Side-chain requirements of a minibinder against a Bacilli nuclease domain

A binder to this site must cover a chemically mixed surface, in which aliphatic and aromatic side chains on β-strands lie among lysines, arginines, histidines and other polar groups. Burying the nonpolar parts is generally favorable, but polar groups stripped of their water need new partners. The target is the Phage-Barnase-EndoU-ColicinE5/D-RelE like nuclease 3 domain-containing protein from Bacilli, possibly represented here by a single domain, and the binder is a 73-residue minibinder.

Target sequence: MKDVEKSTKKASGADKLLKPDLLDELSKSGAKYNPDDVVMVTKNTEKDLLWLEYGNNKAGLNHIEVRHANDFSKRGINNIPEFIYDMLKNKPISIVESSRGLNATYLVNGKKYLIAYGKNGFIVSVYPI

Starting binder sequence: MKLTKEKVSEVYWAVQDNANNMDEDDEDFDIFYDVFERNPVQSDESLDKLIDQILENPKLERIAKKLYKKYLQ

Each variant carries one edit to the incumbent, the best design so far, and is compared with it. All structures and outcomes come from computation, and none has been measured experimentally.

1. Q42K is predicted to be unfavorable for binding. In the starting design this loop glutamine rests against target I129, whereas lysine only grazes that residue and the target's S94, V96, T105 and L114. A positive charge may be poorly accommodated beside these side chains and the nearby target K112. The starting design remains the incumbent.

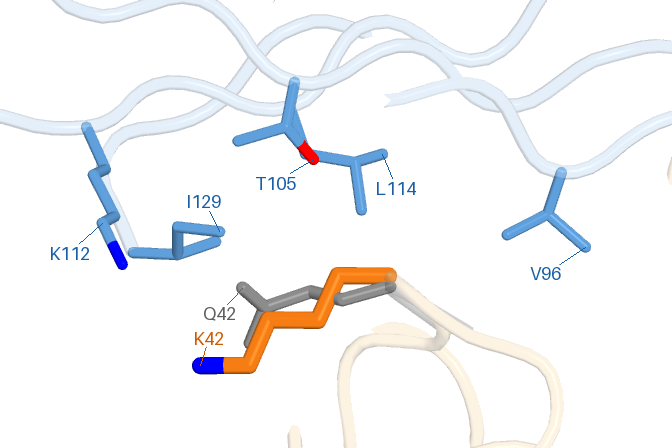
Q42K near target V96, T105, K112, L114 and I129, with the old side chain in gray, the new one in orange and target residues in blue. Throughout, dashed lines are the polar contacts of just the one model drawn; only those that persist from model to model count as bonds in the text.

2. D44M makes predicted binding far weaker and is discarded. The aspartate, in binder helix 3, has only marginal contact with target V96, yet the methionine variant cannot be placed on the target with confidence. The contacts do not explain so large an effect, although the aspartate may support the binder's own structure.

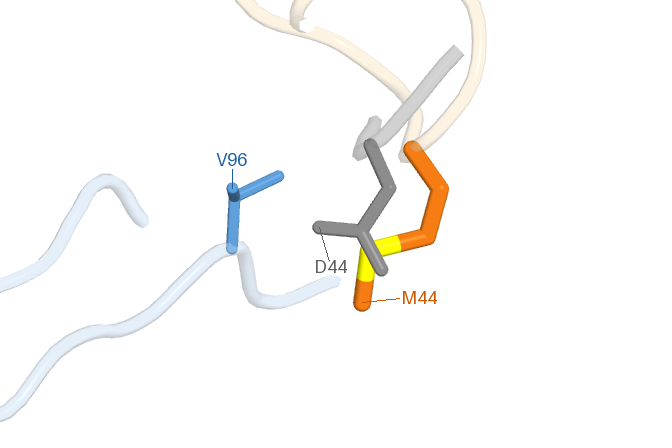
D44M laid onto the earlier design's pose, beside target V96.

3. With S43T in place, the binder is expected to bind the target more tightly. Serine and threonine at this loop position both merely brush target V96. Elsewhere, binder Q42 gains a hydrogen bond to target K112, while binder A19 and P40 lose their packing against target V124 and Y127, respectively. The β-branched threonine may act indirectly by shaping the loop. This variant becomes the incumbent.

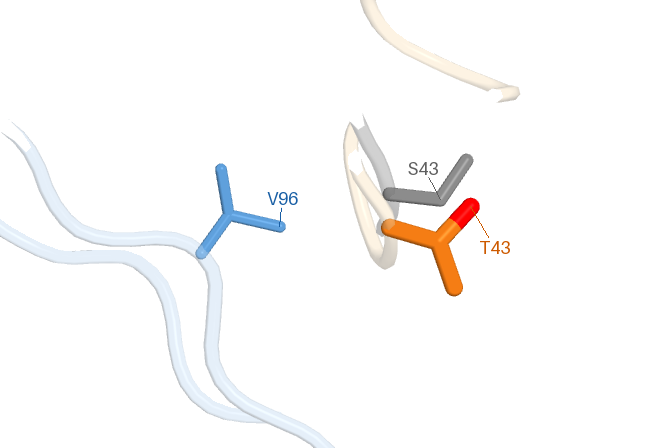
S43T beside target V96.

4. N20R is computed to be favorable for binding. The loop asparagine lies against target F122. Arginine keeps that contact and adds a salt bridge to target E53, a hydrogen bond to the backbone of target K32, and a hydrogen bond from its own backbone to target N56. The backbone of binder A19 also bonds to N56 and binder M22 meets target K58, although binder Q16 loses its bond to the target Y117 backbone. Arginine's length and charge plausibly let it cover the aromatic ring while reaching polar partners. The edit is carried forward.

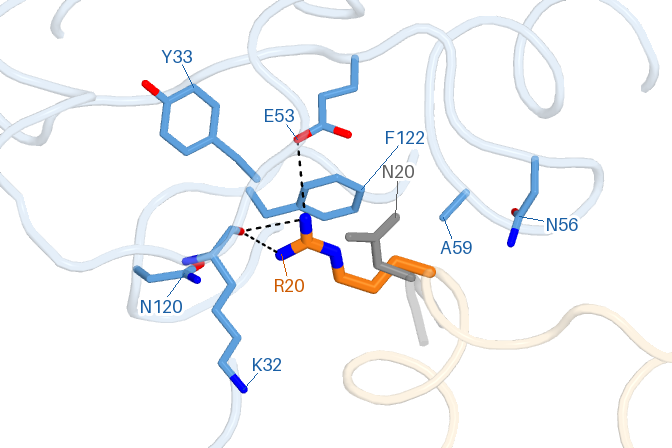
N20R among target K32, E53, N56 and F122.

5. R20V makes modelled binding weaker. Valine retains the contacts with target F122 and N56 but cannot bond to target E53 or the K32 backbone, and binder A19 loses its bond to N56. Nonpolar contact alone appears insufficient here, and R20 stays.

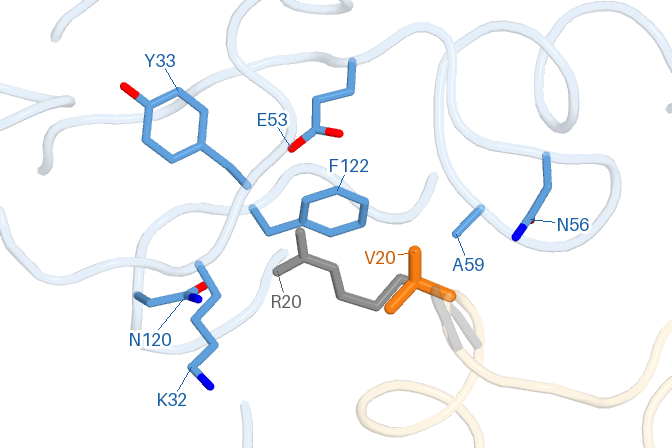
R20V among target K32, E53, N56 and F122.

6. With W13F, the binder is predicted to bind about as before. The helix 1 tryptophan lies across target V96, S98, R100, G101, L102 and N103, and phenylalanine keeps these contacts except for R100 and N103. Binder Q16 loses its contacts with target A116 and the L102 backbone, and binder D17 loses its salt bridge to R100. The smaller ring seems to preserve the packing that matters most, but it offers no gain, and the incumbent keeps W13.

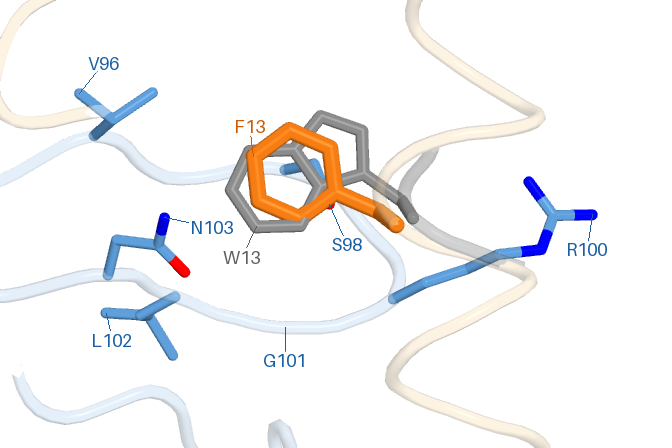
W13F against target V96, S98, R100, G101, L102 and N103.

7. D30L is expected to be unfavorable for binding. The aspartate in helix 2 forms a salt bridge with target K58, which leucine replaces with simple packing. Binder A19 also loses its contacts with target N56 and K58. This lysine is apparently better served by an opposite charge than by added hydrocarbon, and D30 is retained.

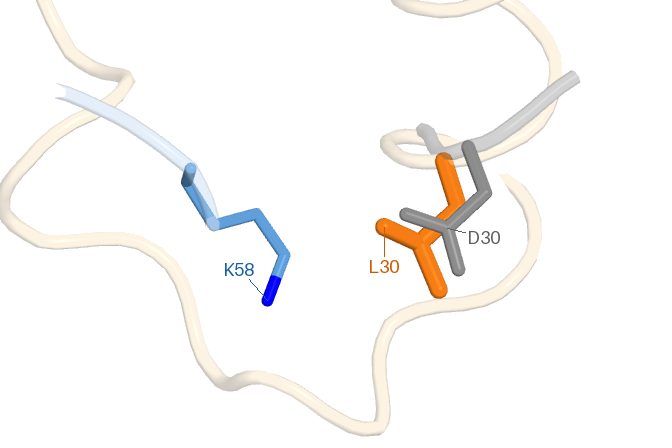
D30L beside target K58.

8. R20E makes computed binding weaker. Glutamate still contacts target F122 and N56, but it gives up the bond to the target K32 backbone and sets a negative charge beside target E53. Binder A19 separates from target N56 and K58. New contacts, from binder Q16, E24 and E37 to target Y117, K58 and R67 respectively, do not compensate. Exchanging a salt bridge for repulsion probably contributes to the loss, and the incumbent stands.

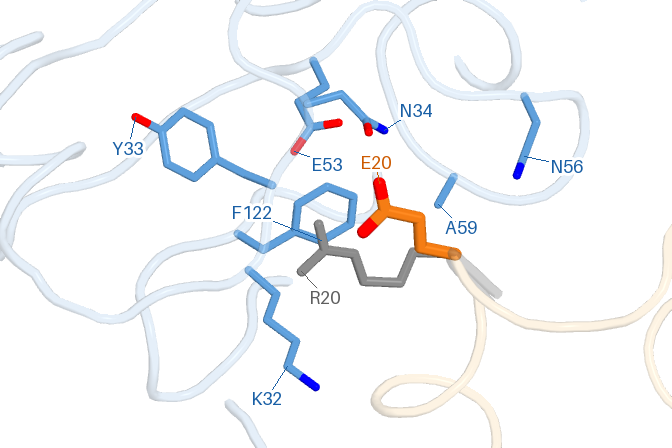
R20E among target K32, E53, N56 and F122.

9. Carrying R20L, the binder is predicted to hold the target more loosely. Leucine spreads over target G55, A59 and F122 and keeps the backbone bond to target N56, but it lacks arginine's links to target E53 and K32. Among other shifts, binder A19 again loses target N56 and K58, and binder Q16 trades a hydrogen bond with target N103 for one with the target Y117 backbone. Even broader packing seems not to replace the polar interactions, and R20 is kept.

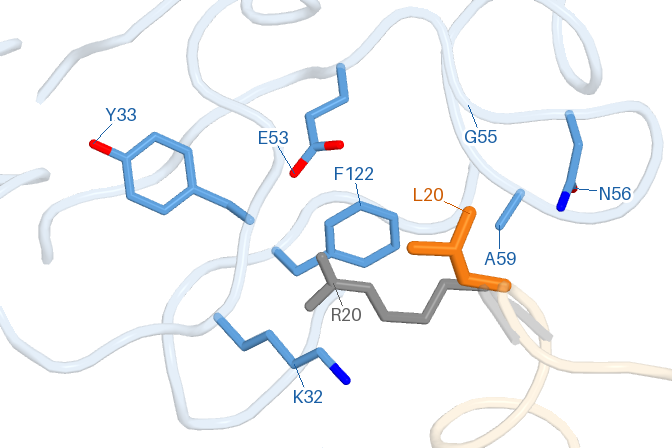
R20L among target K32, E53, G55, N56, A59 and F122.

10. F36M is favorable for predicted binding. Neither side chain at this helix 2 position makes more than glancing contact with target Y127. Nearby, binder E37 gains a hydrogen bond to target S125 and binder P40 regains its packing against Y127, although binder R38 now approaches the like-charged target R67. The flexible methionine may allow its neighbors to settle against the target's strand. This variant becomes the incumbent.

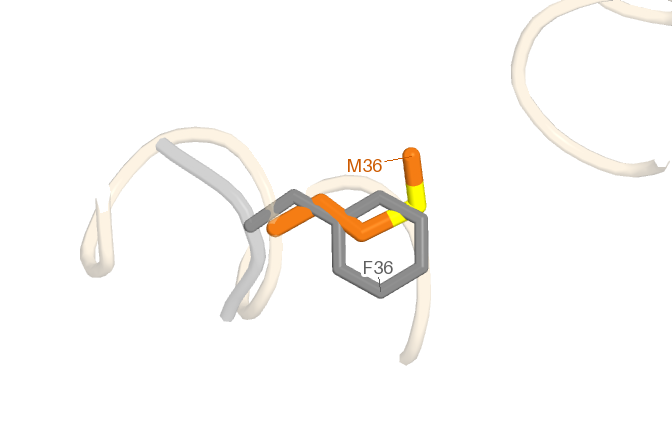
F36M, with no target residue close enough to be drawn.

11. R20N makes binding weaker in the model. Restoring the starting asparagine preserves the contacts with target F122 and N56 but removes those with target E53 and K32. The backbones of binder A19 and M22 also lose their bonds to N56, while binder Q16 recovers its bond to the target Y117 backbone. Arginine's advantage thus persists alongside M36, and R20 remains.

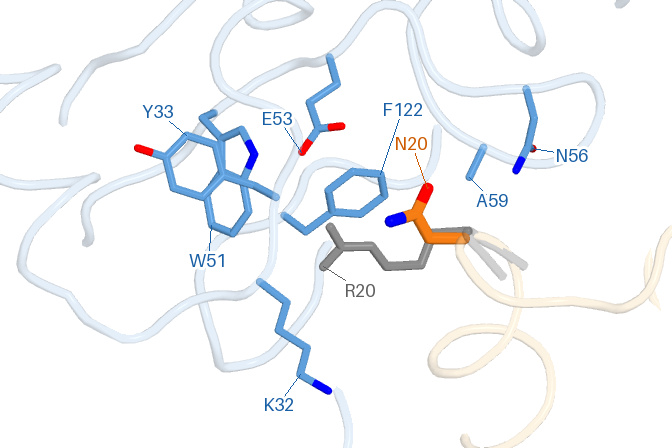
R20N among target K32, W51, E53, N56 and F122.

12. With V41I, the binder is expected to bind much as before. Both loop residues pack against target V96, but isoleucine meets target N103 through packing in place of valine's backbone hydrogen bond. Binder P40 leaves target Y127, while binder Q16 bonds to the target Y117 backbone and binder R38 no longer sits near target R67. These gains and losses may cancel, and V41 is retained.

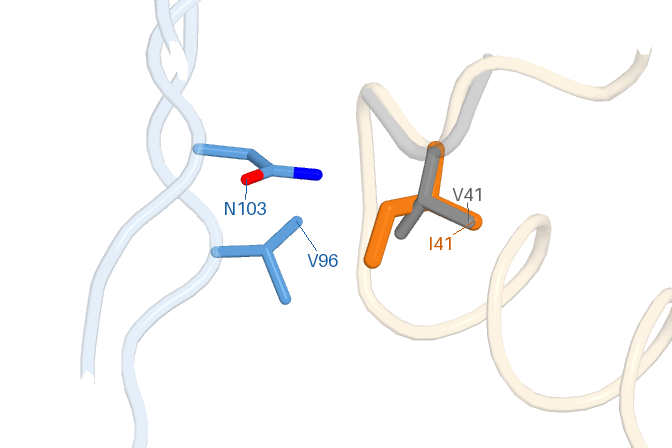
V41I beside target V96 and N103.

13. W13F, now made in the incumbent carrying M36, is computed to be neutral for binding. Phenylalanine again keeps target V96, S98, G101 and L102 while releasing R100 and N103. Binder L72 comes against target R100, binder D17 loses its salt bridge to that residue, and binder E37 loses its bond to target S125. The smaller ring is tolerated in both backgrounds but is not adopted.

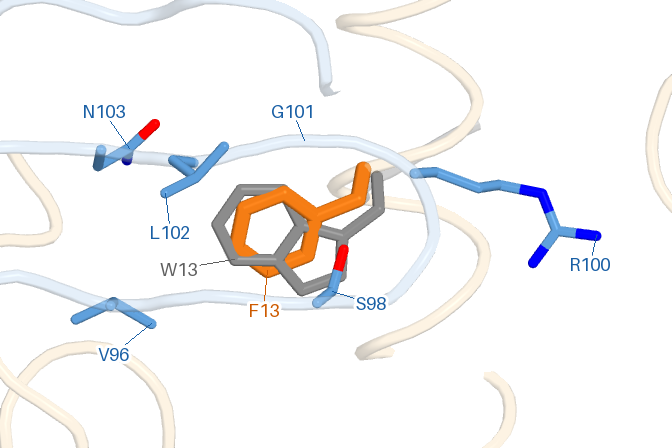
W13F against target V96, S98, R100, G101, L102 and N103.

14. Q42T leaves predicted binding essentially unchanged. In the incumbent, glutamine bonds through its backbone to target S94, packs against target T105 and I129, and forms a hydrogen bond with target K112. Threonine keeps only the S94 and T105 contacts, and binder P40 loses target Y127. The I129 and K112 contacts therefore look dispensable, which suggests that the earlier lysine was penalized for more than its loss of I129. Q42 stays.

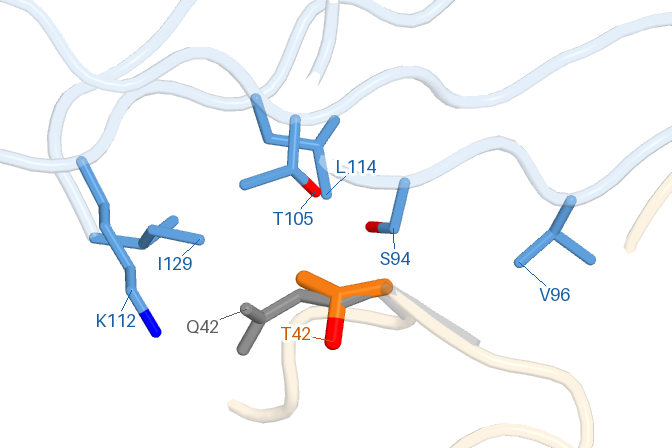
Q42T near target S94, T105, K112 and I129.

15. With Q16E, the modelled binder holds the target about as tightly as before. Glutamate at this helix 1 position loses glutamine's hydrogen bond to the target L102 backbone but still lies against target A116 and V124. Their similar shape may matter more than that bond. The incumbent is unchanged.

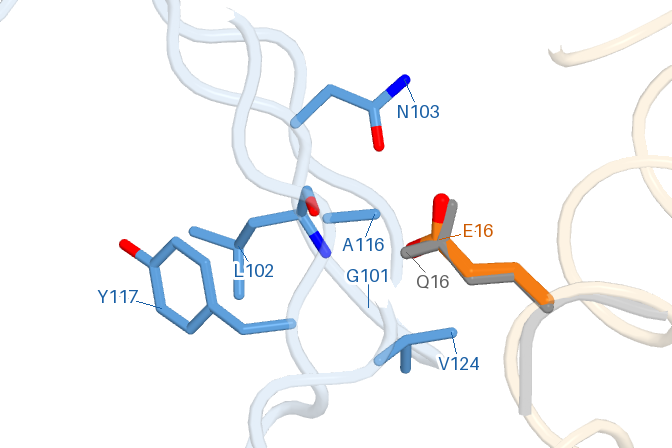
Q16E among target L102, N103, A116, Y117 and V124.

16. D34Q is predicted to be neutral for binding. The helix 2 aspartate forms a salt bridge with target R67, which glutamine scarcely reaches. Binder E37 and P40 lose their contacts with target S125 and Y127, respectively, but the close approach of binder R38 to R67 also disappears. That relief may offset the losses, or the salt bridge from binder E37 to R67 may suffice. D34 is kept.

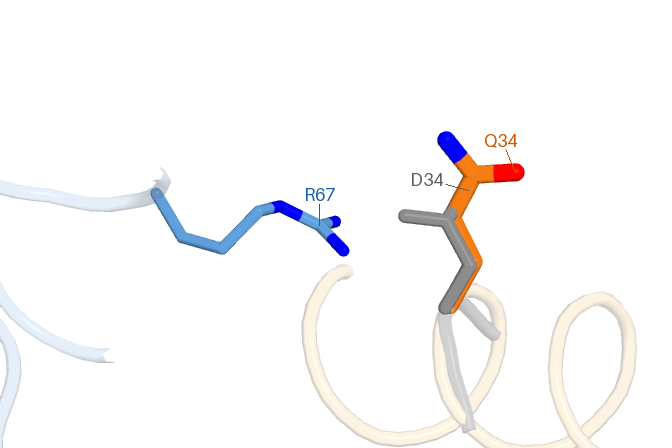
D34Q beside target R67.

17. W13Y makes predicted binding weaker. Tyrosine keeps tryptophan's contacts with target S98, R100 and G101 but loses V96, L102 and N103. Binder D17 also loses its salt bridge to target R100, and binder P40 its packing against target Y127. Because the tolerated phenylalanine retains V96 and L102, the added hydroxyl may shift the ring away from useful packing on those target residues. W13 remains.

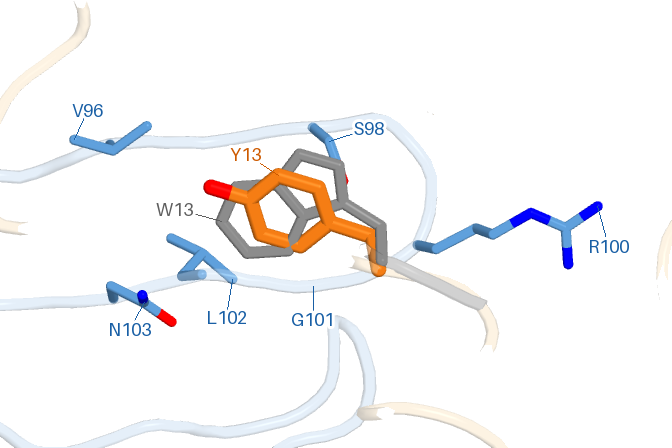
W13Y against target V96, S98, R100, G101, L102 and N103.

The best design overall combines N20R, F36M and S43T. Its predicted binding is far better than that of the starting design, and its interface is modelled with confidence.

Final binder sequence: MKLTKEKVSEVYWAVQDNARNMDEDDEDFDIFYDVMERNPVQTDESLDKLIDQILENPKLERIAKKLYKKYLQ

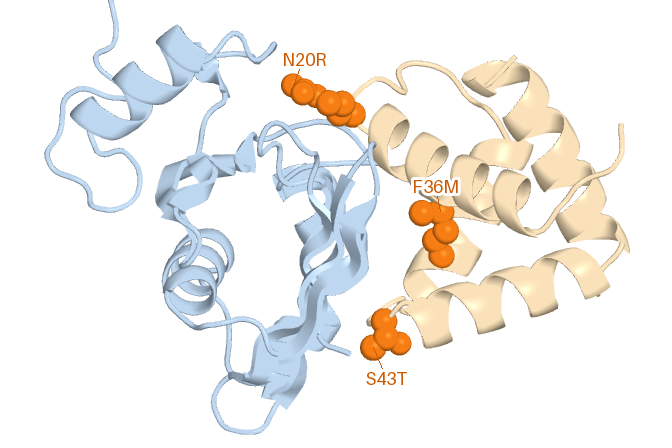
The final complex, with the target in pale blue, the binder in pale orange and the side chains changed by N20R, F36M and S43T as orange spheres.

Against this target, the predictions favor complementary charges at particular positions, together with aromatic packing. Binder position 20 is best served by arginine, which reaches target E53 and the K32 backbone while covering F122; asparagine, valine, leucine and glutamate all fare worse. Position 30 favors aspartate over leucine opposite target K58. Position 13 accepts tryptophan or phenylalanine, both of which contact target V96 and L102. Binder E37, which engages target H63, R67, H68, S125 and Y127, also appears central, although no edit tests it.

At the margins of the interface, the predictions favor methionine at binder position 36 and threonine at 43, probably through their effects on neighboring residues. Positions 16, 34, 41 and 42 tolerate glutamate, glutamine, isoleucine and threonine, respectively, without gain. The changes they disfavor are loss of the charge pairs at 20 and 30, tyrosine at 13, lysine at 42 and, most strongly, methionine in place of the aspartate at 44.